Side-chain edits in a nanobody directed at UPF0235 protein DRR06_00145

A surface that mixes charged and hydrophobic side chains poses a chemical problem: a binder must cover the nonpolar patches while compensating the polar groups for the water they lose. The site considered here, a set of strands and neighbouring loops on UPF0235 protein DRR06_00145 from a Gammaproteobacteria bacterium, is such a surface. All structures and binding changes are computed rather than measured, and reflect how a structure prediction model rates each variant's interface.

Target sequence: MRHYSWRQDTLLIYCHIQPNAAHSAIVGLYNERLKIRISAVATEGAANSCLVKYLAAQFGVPKNRVELIKGLTSRQKTIAITMPIKLPEQASIARA

Starting nanobody: EVKLVESGGGLVQPGGSLRLSCAASGSISPFRAMGWYRQTPGKQRDLVADIFLFGYTDYGDSVKGRFTISRDNTKNTVYLQMNSLKPEDTAVYYCYGEDDYGKKYWGQGTQVTVSS

Here is the predicted structure of the unmutated complex.
């Protein structure tokens, strides 16, 4: 099972989120998901907001191209990124 | 009070088209997700399509390429264009919305019947 997929120009990322980190970082793969540390407290609103902002910066898009489509209240999340300009090396994602 | 009101259902011949609408009232902000499920008697509701606030869409396998979902965030309204209808599309279609807190809202359903 792969930690990402493409639907035309939209990238889907299947993530495992670790909040309360000192720094936000894409760590690598964990249990077939992209493990991401988030420098926000574990409350779902704070962690979700921080995650969206972080991924927007890493993939070179405005925040409204990053959408949390599954896992609103779960550490296992599915994120949609529309037309990403950059693919961070640590994410291990190939262009379609 | 949040209400979802469907319209546009009806009887249509195989190969025909219908357009469903669902307007949400009583909500101050747009739903993070809106969409449609369908149900035949004795079965669970199945995803037909959903659409997220910024345009991500998902479709049930049996309707891909035939149905198109869209939304108007200023009217908090979701639309389903159903083309190339088949008898197996016959069902009650339920409008669905999910708010920012994960709470789910359902419409009362509209009947779609595809028959010669």
């Amino acid at each position: 099972m792969r930690h990402y997929s493409w639907r035309q120009d939209t990238l889907l990322i299947y993530c495992h989120i670790q909040p309360n980190a000192a720094h936000s970082a894409i760590v690598g793969l964990y249990n077939e998901r992209l493990k991401i540390r988030i420098s926000a407290v574990a409350t779902e609103g704070a962690a979700n907001s921080c995650l969206v902002k972080y991924l927007a910066a890493q993939f070179g898009v405005p925040k409204n191209r990053v959408e949390l489509i599954k896992g609103l209240t779960s550490r296992q999340k599915t994120i949609a990124i529309t037309m990403p300009i950059k693919l961070p090396e640590q994410a291990s994602i190939a262009r379609a | 009070e949040v209400k979802l009101v469907e319209s546009g259902g009806g009887l249509v011949q195989p190969g025909g088209s219908l357009r469903l609408s669902c307007a949400a009232s009583g909500s101050i902000s747009p739903f993070r997700a809106m969409g449609w499920y369908r149900q035949t008697p004795g079965k669970q509701r199945d995803l037909v399509a959903d659409i997220f606030l910024f345009g991500y869409t998902d479709y049930g396998d049996s309707v891909k390429g035939r149905f198109t979902i869209s939304r108007d965030n200023t009217k908090n309204t979701v639309y389903l264009q159903m083309n190339s209808l088949k008898p197996e599309d016959t069902a009650v279609y339920y409008c669905y919305g999910e708010d920012d807190y994960g709470k789910k809202y359902w419409g009362q359903g509209t009947q779609v019947t595809v028959s010669s």

Numbering is sequential along each chain and follows no antibody scheme. Residues belong to the nanobody unless marked as the target's. Each candidate is made from the best design so far and compared with it.

1. The candidate combines F to P at position 54, in CDR2, with D to K at position 100, in CDR3. F54 lies against target N64 and E67, with a backbone hydrogen bond to the latter, while D100 only grazes target L72. The pair is predicted to bind better, and both edits are kept. The nanobody shifts: P54 and R32 meet target I69, A33 meets target K70, and framework Y37 hydrogen-bonds to that lysine. L53 loses its backbone bond to target E67, Y56 loses its bond to target R7 and its contact with target I69, and K100 stays peripheral. Proline may reshape the loop, but neither edit can be credited alone.

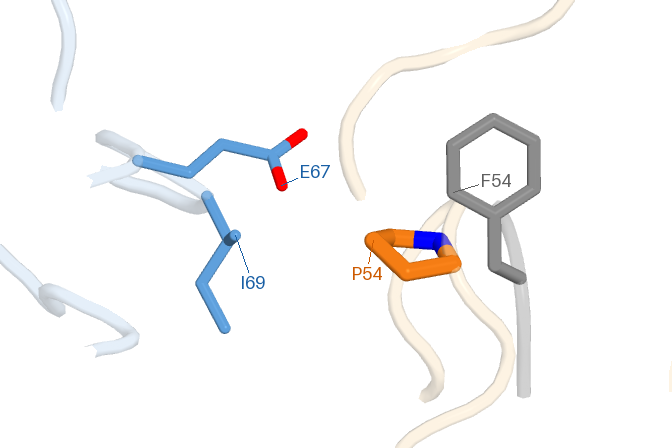
F to P at position 54, with the old side chain gray, the new one orange and target E67 and I69 blue. Here and below, any dashes link polar atoms that lie close in one sampled model; the text follows the consensus of the predictions, so the two can differ.

2. Y to V at position 101 alters a CDR3 residue that brushes target L72 and T73. Predicted binding is essentially unchanged, so Y101 stays. Valine makes equally faint contact, which suggests that the ring contributes little.

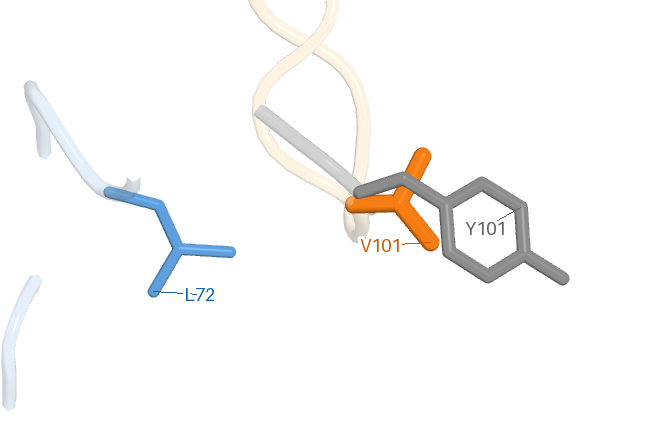
Y to V at position 101, beside target L72.

3. D to F at position 58 replaces a CDR2 aspartate that forms a salt bridge with target R7 and both touches and hydrogen-bonds to target Y14. The candidate is predicted to bind far worse and is dropped. It cannot be placed reliably on the target, probably because a nonpolar ring supplies neither the charge nor the hydrogen bond.

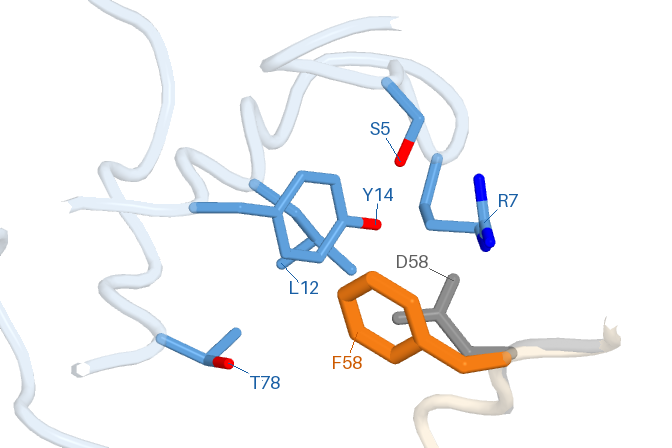
D to F at position 58, with target R7, L12 and Y14.

4. In CDR2, F to Y at position 52 adds a hydroxyl to a ring resting on target I69 and K70. The result is predicted to bind better and becomes the best design so far. Y52 retains those contacts and also reaches target T78. The hydroxyl may suit the polar border of this hydrophobic patch, although no hydrogen bond is seen.

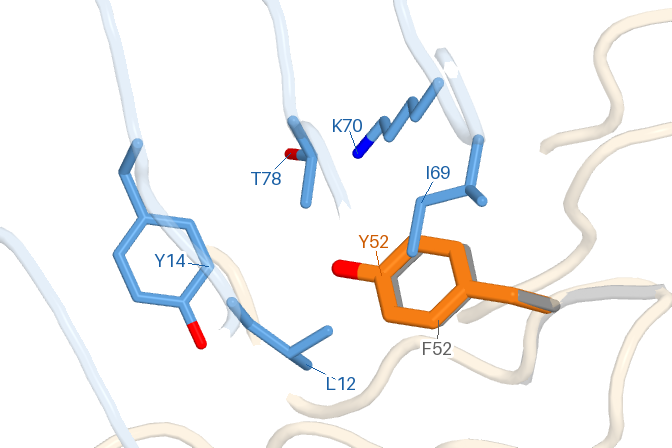
F to Y at position 52, among target I69, K70 and T78.

5. L to K at position 53, in CDR2, accompanies K to D at position 100. L53 has no persistent contact with the target, and K100 only skims target L72. Predicted binding is much worse, and neither edit is kept. K53 and D100 are as detached as their predecessors, so the contacts do not explain the loss.

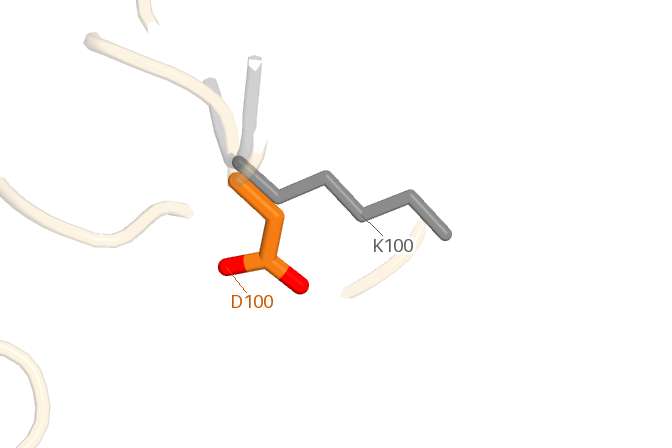
K to D at position 100, with no target residue near enough to show.

6. Y to R at position 56 and T to E at position 57 change adjacent CDR2 residues. Y56 covers target R7, T10 and L12 and hydrogen-bonds to that threonine, while T57 has a backbone hydrogen bond to target R7. This candidate is predicted to bind far worse and is set aside. No dependable bound arrangement emerges. Lost ring packing, repulsion between arginines or poor tolerance of an acid at position 57 could each contribute.

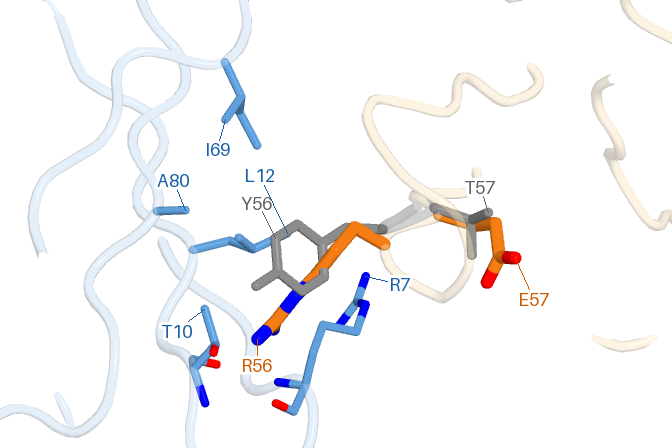
Y to R at position 56 and T to E at position 57, near target R7, T10 and L12.

7. P to K at position 54 puts a flexible, charged chain where proline touches target I69. The variant is predicted to bind worse, so P54 remains. K54 lies against target E67 and forms a salt bridge with it, but does not touch target I69, and Y52 loses contact with target T78. The new charge pair apparently fails to repay the lost packing or rigidity.

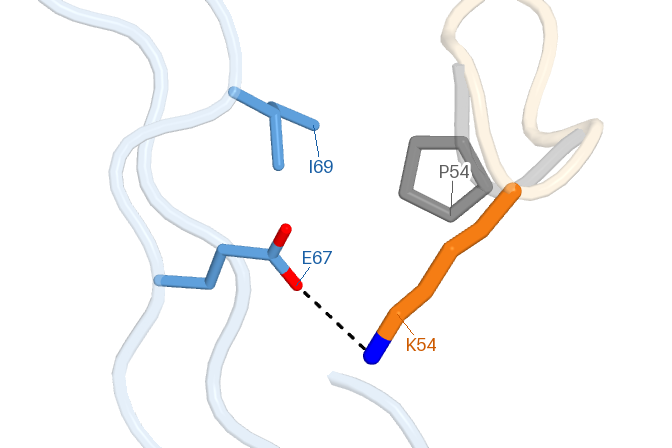
P to K at position 54, with target E67 and I69.

8. G to S at position 102 adds a side chain to a CDR3 residue whose backbone hydrogen-bonds to target T73. Much worse binding is predicted, and glycine is retained. The variant's position on the target is uncertain. The loop may need a backbone conformation, or a close approach, that glycine allows most easily.

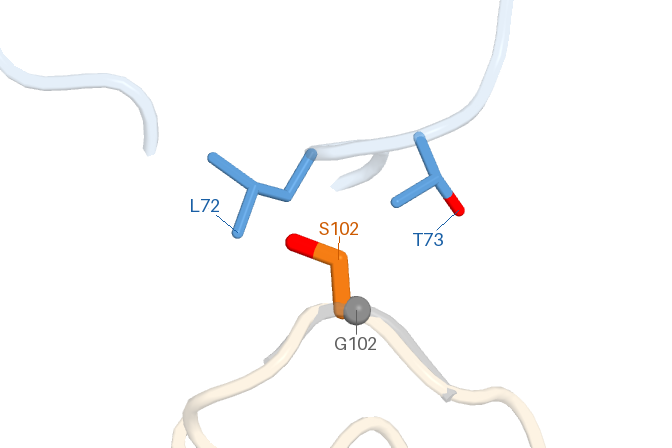
G to S at position 102, beside target L72 and T73.

9. E to D at position 98 shortens a CDR3 acid that lies along target K70 and G71 and hydrogen-bonds to the backbone of target G71 and L72. The candidate is predicted to bind far worse and is discarded. It yields no trustworthy complex. Since the charge is unchanged, the likely problem is reach, as aspartate is one methylene shorter.

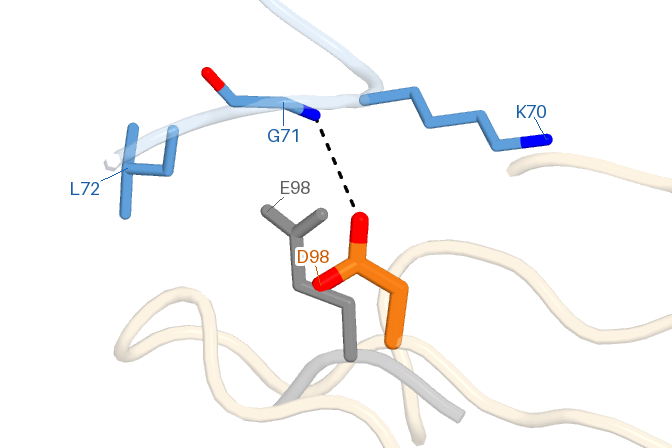
E to D at position 98, with target K70, G71 and L72.

10. R to Y at position 32, in CDR1, is paired with G to P at position 102. R32 hydrogen-bonds to the backbone of target L68 and leans on target I69 and L72, while G102 bonds to target T73. Together the edits are predicted to make binding far worse, and both are dropped. The binding geometry is unresolved. Tyrosine may not reproduce arginine's bond, and proline may distort CDR3, but their effects cannot be separated.

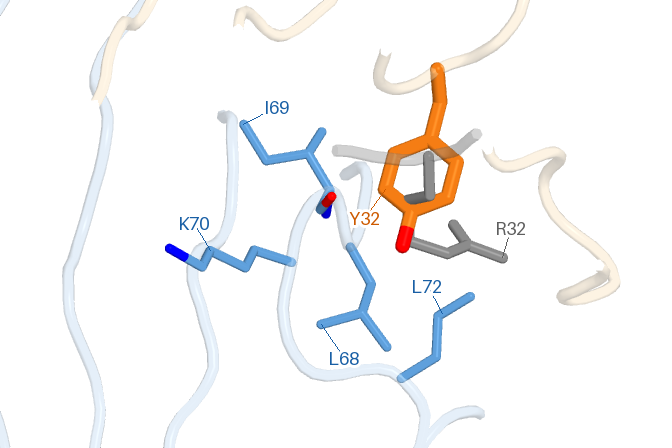
R to Y at position 32, near target L68, I69, K70 and L72.

11. R to Y at position 32 now comes with G to N at position 102, again replacing the residues bonded to target L68 and T73. This combination is predicted to bind much worse and is not kept. It also lacks a reliable placement. Serine, proline and asparagine all fit a need for glycine at position 102, though only serine is tested alone.

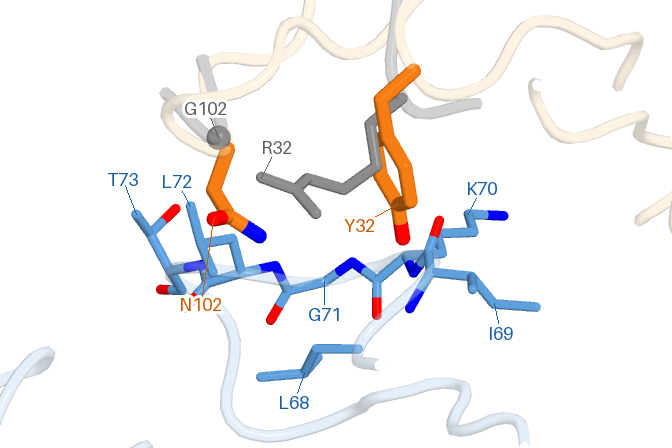
R to Y at position 32 and G to N at position 102, along target L68 through T73.

12. T to D at position 57 introduces an acid where the backbone hydrogen-bonds to target R7. Binding is predicted to be far worse, so T57 stays. No bound structure is modelled with confidence. Threonine favors an extended backbone more than aspartate does, which may matter more here than attraction to the nearby arginine.

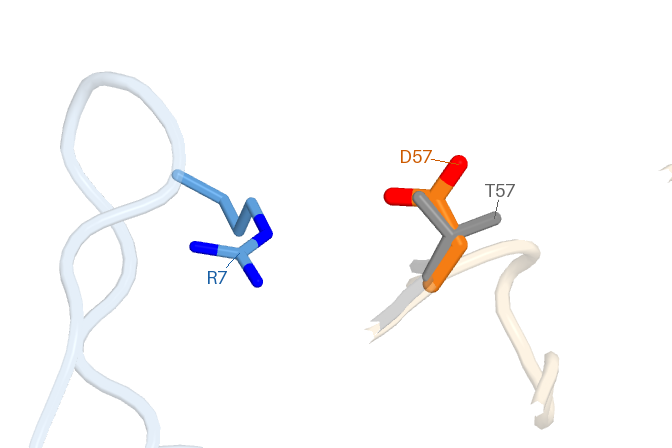
T to D at position 57, beside target R7.

13. D to N at position 50, in CDR2, joins Y to K at position 96, in CDR3. Both original residues touch target K70, and D50 forms a salt bridge with it. The candidate is predicted to bind far worse and is set aside. Its docking is uncertain. Removing a negative charge and adding a positive one plausibly makes this region inhospitable to the target lysine, though each edit's share is unknown.

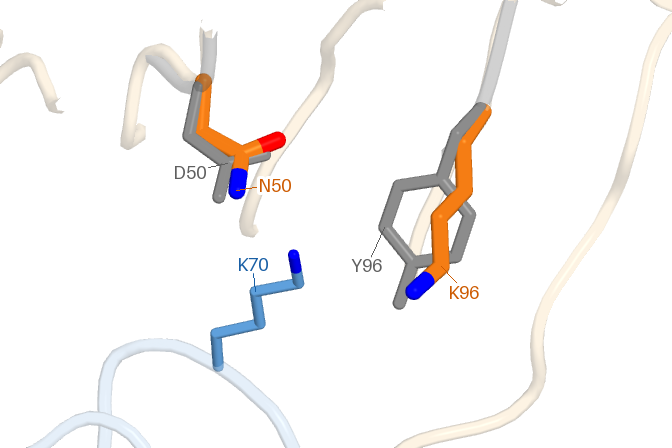
D to N at position 50 and Y to K at position 96, around target K70.

14. Y to N at position 56 substitutes a small amide for the ring that spans target R7, T10 and L12 and hydrogen-bonds to target T10. Predicted binding becomes much worse, and Y56 is retained. The model finds no convincing placement. Asparagine can still form hydrogen bonds, so the missing feature is probably the broad aromatic surface.

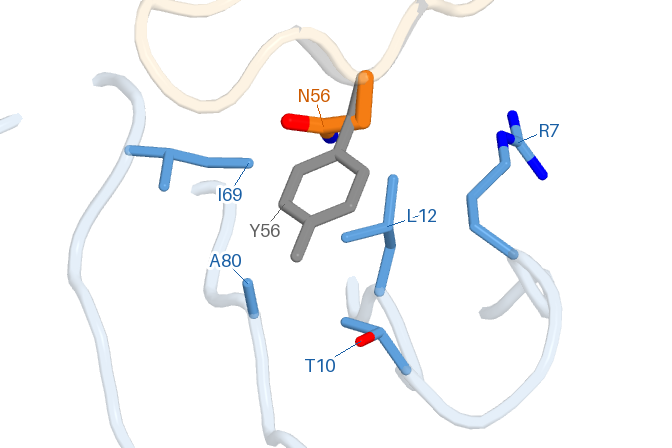
Y to N at position 56, with target R7, T10 and L12.

15. D to Y at position 58 exchanges the acid paired with target R7 and Y14 for a hydroxyl-bearing ring. The variant is predicted to bind far worse and is discarded. As with phenylalanine, its bound position is unclear. A hydroxyl apparently cannot stand in for a compact carboxylate, whether because of charge or the ring's bulk.

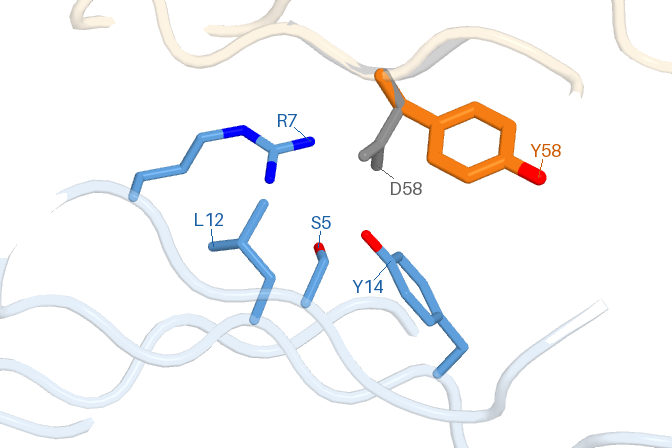
D to Y at position 58, near target S5, R7, L12 and Y14.

16. Y to E at position 96 places an acid where the ring rests against target K70. This candidate is predicted to bind better and becomes the best design so far. E96 forms a salt bridge with target K70, alongside that of D50. Charge complementarity is the likely reason, consistent with the outcome of candidate 13, which has lysine here.

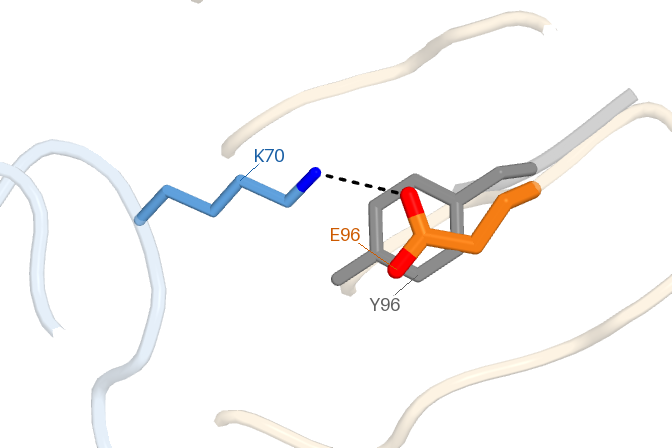
Y to E at position 96, beside target K70.

17. Y to F at position 52 removes the hydroxyl from the ring touching target I69, K70 and T78. The reversion is predicted to bind worse, so Y52 stays. F52 touches the same residues, including target T78. The comparison again favors the hydroxyl, but the contacts do not show why.

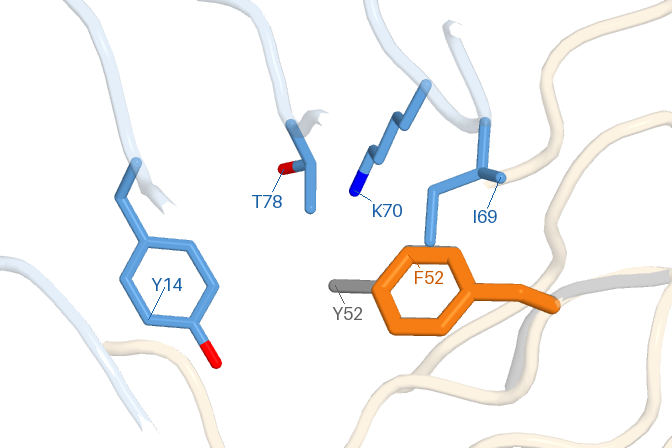
Y to F at position 52, among target Y14, I69, K70 and T78.

18. D to G at position 50 is combined with G to S at position 102. D50 lies against target K70 in a salt bridge, and the G102 backbone bonds to target T73. Far worse binding is predicted, and neither edit is kept. No reliable complex results. Serine alone causes a large predicted loss in candidate 8, so the cost of removing D50 remains unknown.

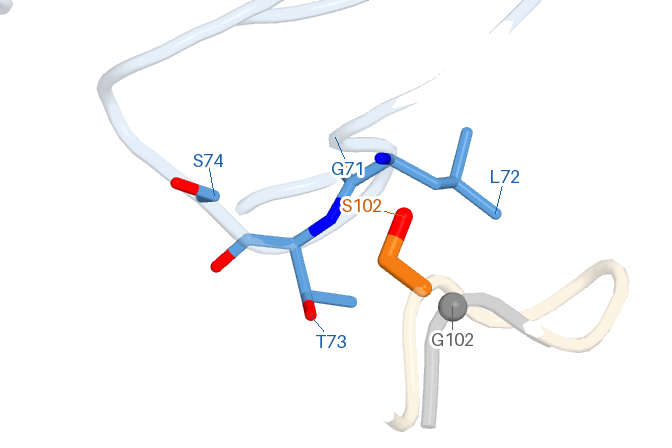
G to S at position 102, with target G71, L72, T73 and S74.

The best design overall is candidate 16, which carries F to Y at position 52, F to P at position 54, Y to E at position 96 and D to K at position 100. It is predicted to bind far better than the starting nanobody, and its interface is modelled with confidence.

Final sequence: EVKLVESGGGLVQPGGSLRLSCAASGSISPFRAMGWYRQTPGKQRDLVADIYLPGYTDYGDSVKGRFTISRDNTKNTVYLQMNSLKPEDTAVYYCEGEDKYGKKYWGQGTQVTVSS

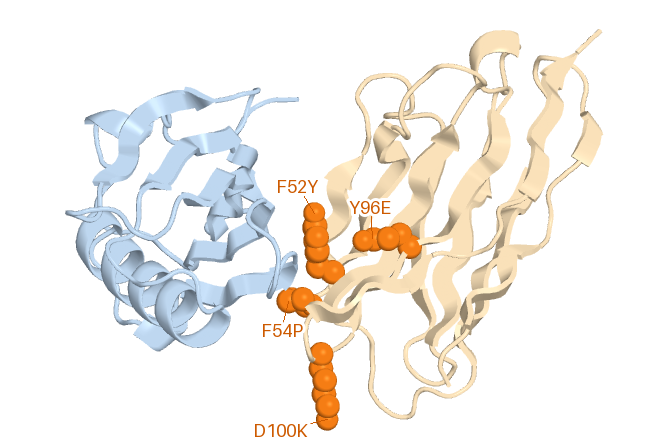
The final complex, with the target pale blue, the nanobody pale orange and side chains that differ from the start as orange spheres.

The predictions favor a binder that meets the target's basic residues with well-placed acids: D50 and E96 around target K70, supported by a hydrogen bond from Y37, and D58 against target R7 and Y14. They also favor rings over the neighbouring surface, with Y52 and P54 on target I69 and Y56 across target R7, T10 and L12. Hydrogen bonds involving backbone atoms complete the modelled interface, through R32 at target L68, T57 at target R7, the full reach of E98 at target G71 and L72, and G102 at target T73. The support for R32 and D50 comes only from contacts and paired edits, while positions 100 and 101 make little contact.

The predictions disfavor aromatic residues at position 58, a small amide at 56, aspartate at 57 or 98, lysine at 54 and replacement of glycine at 102. An added charge appears useful only where it preserves the surrounding packing and backbone geometry.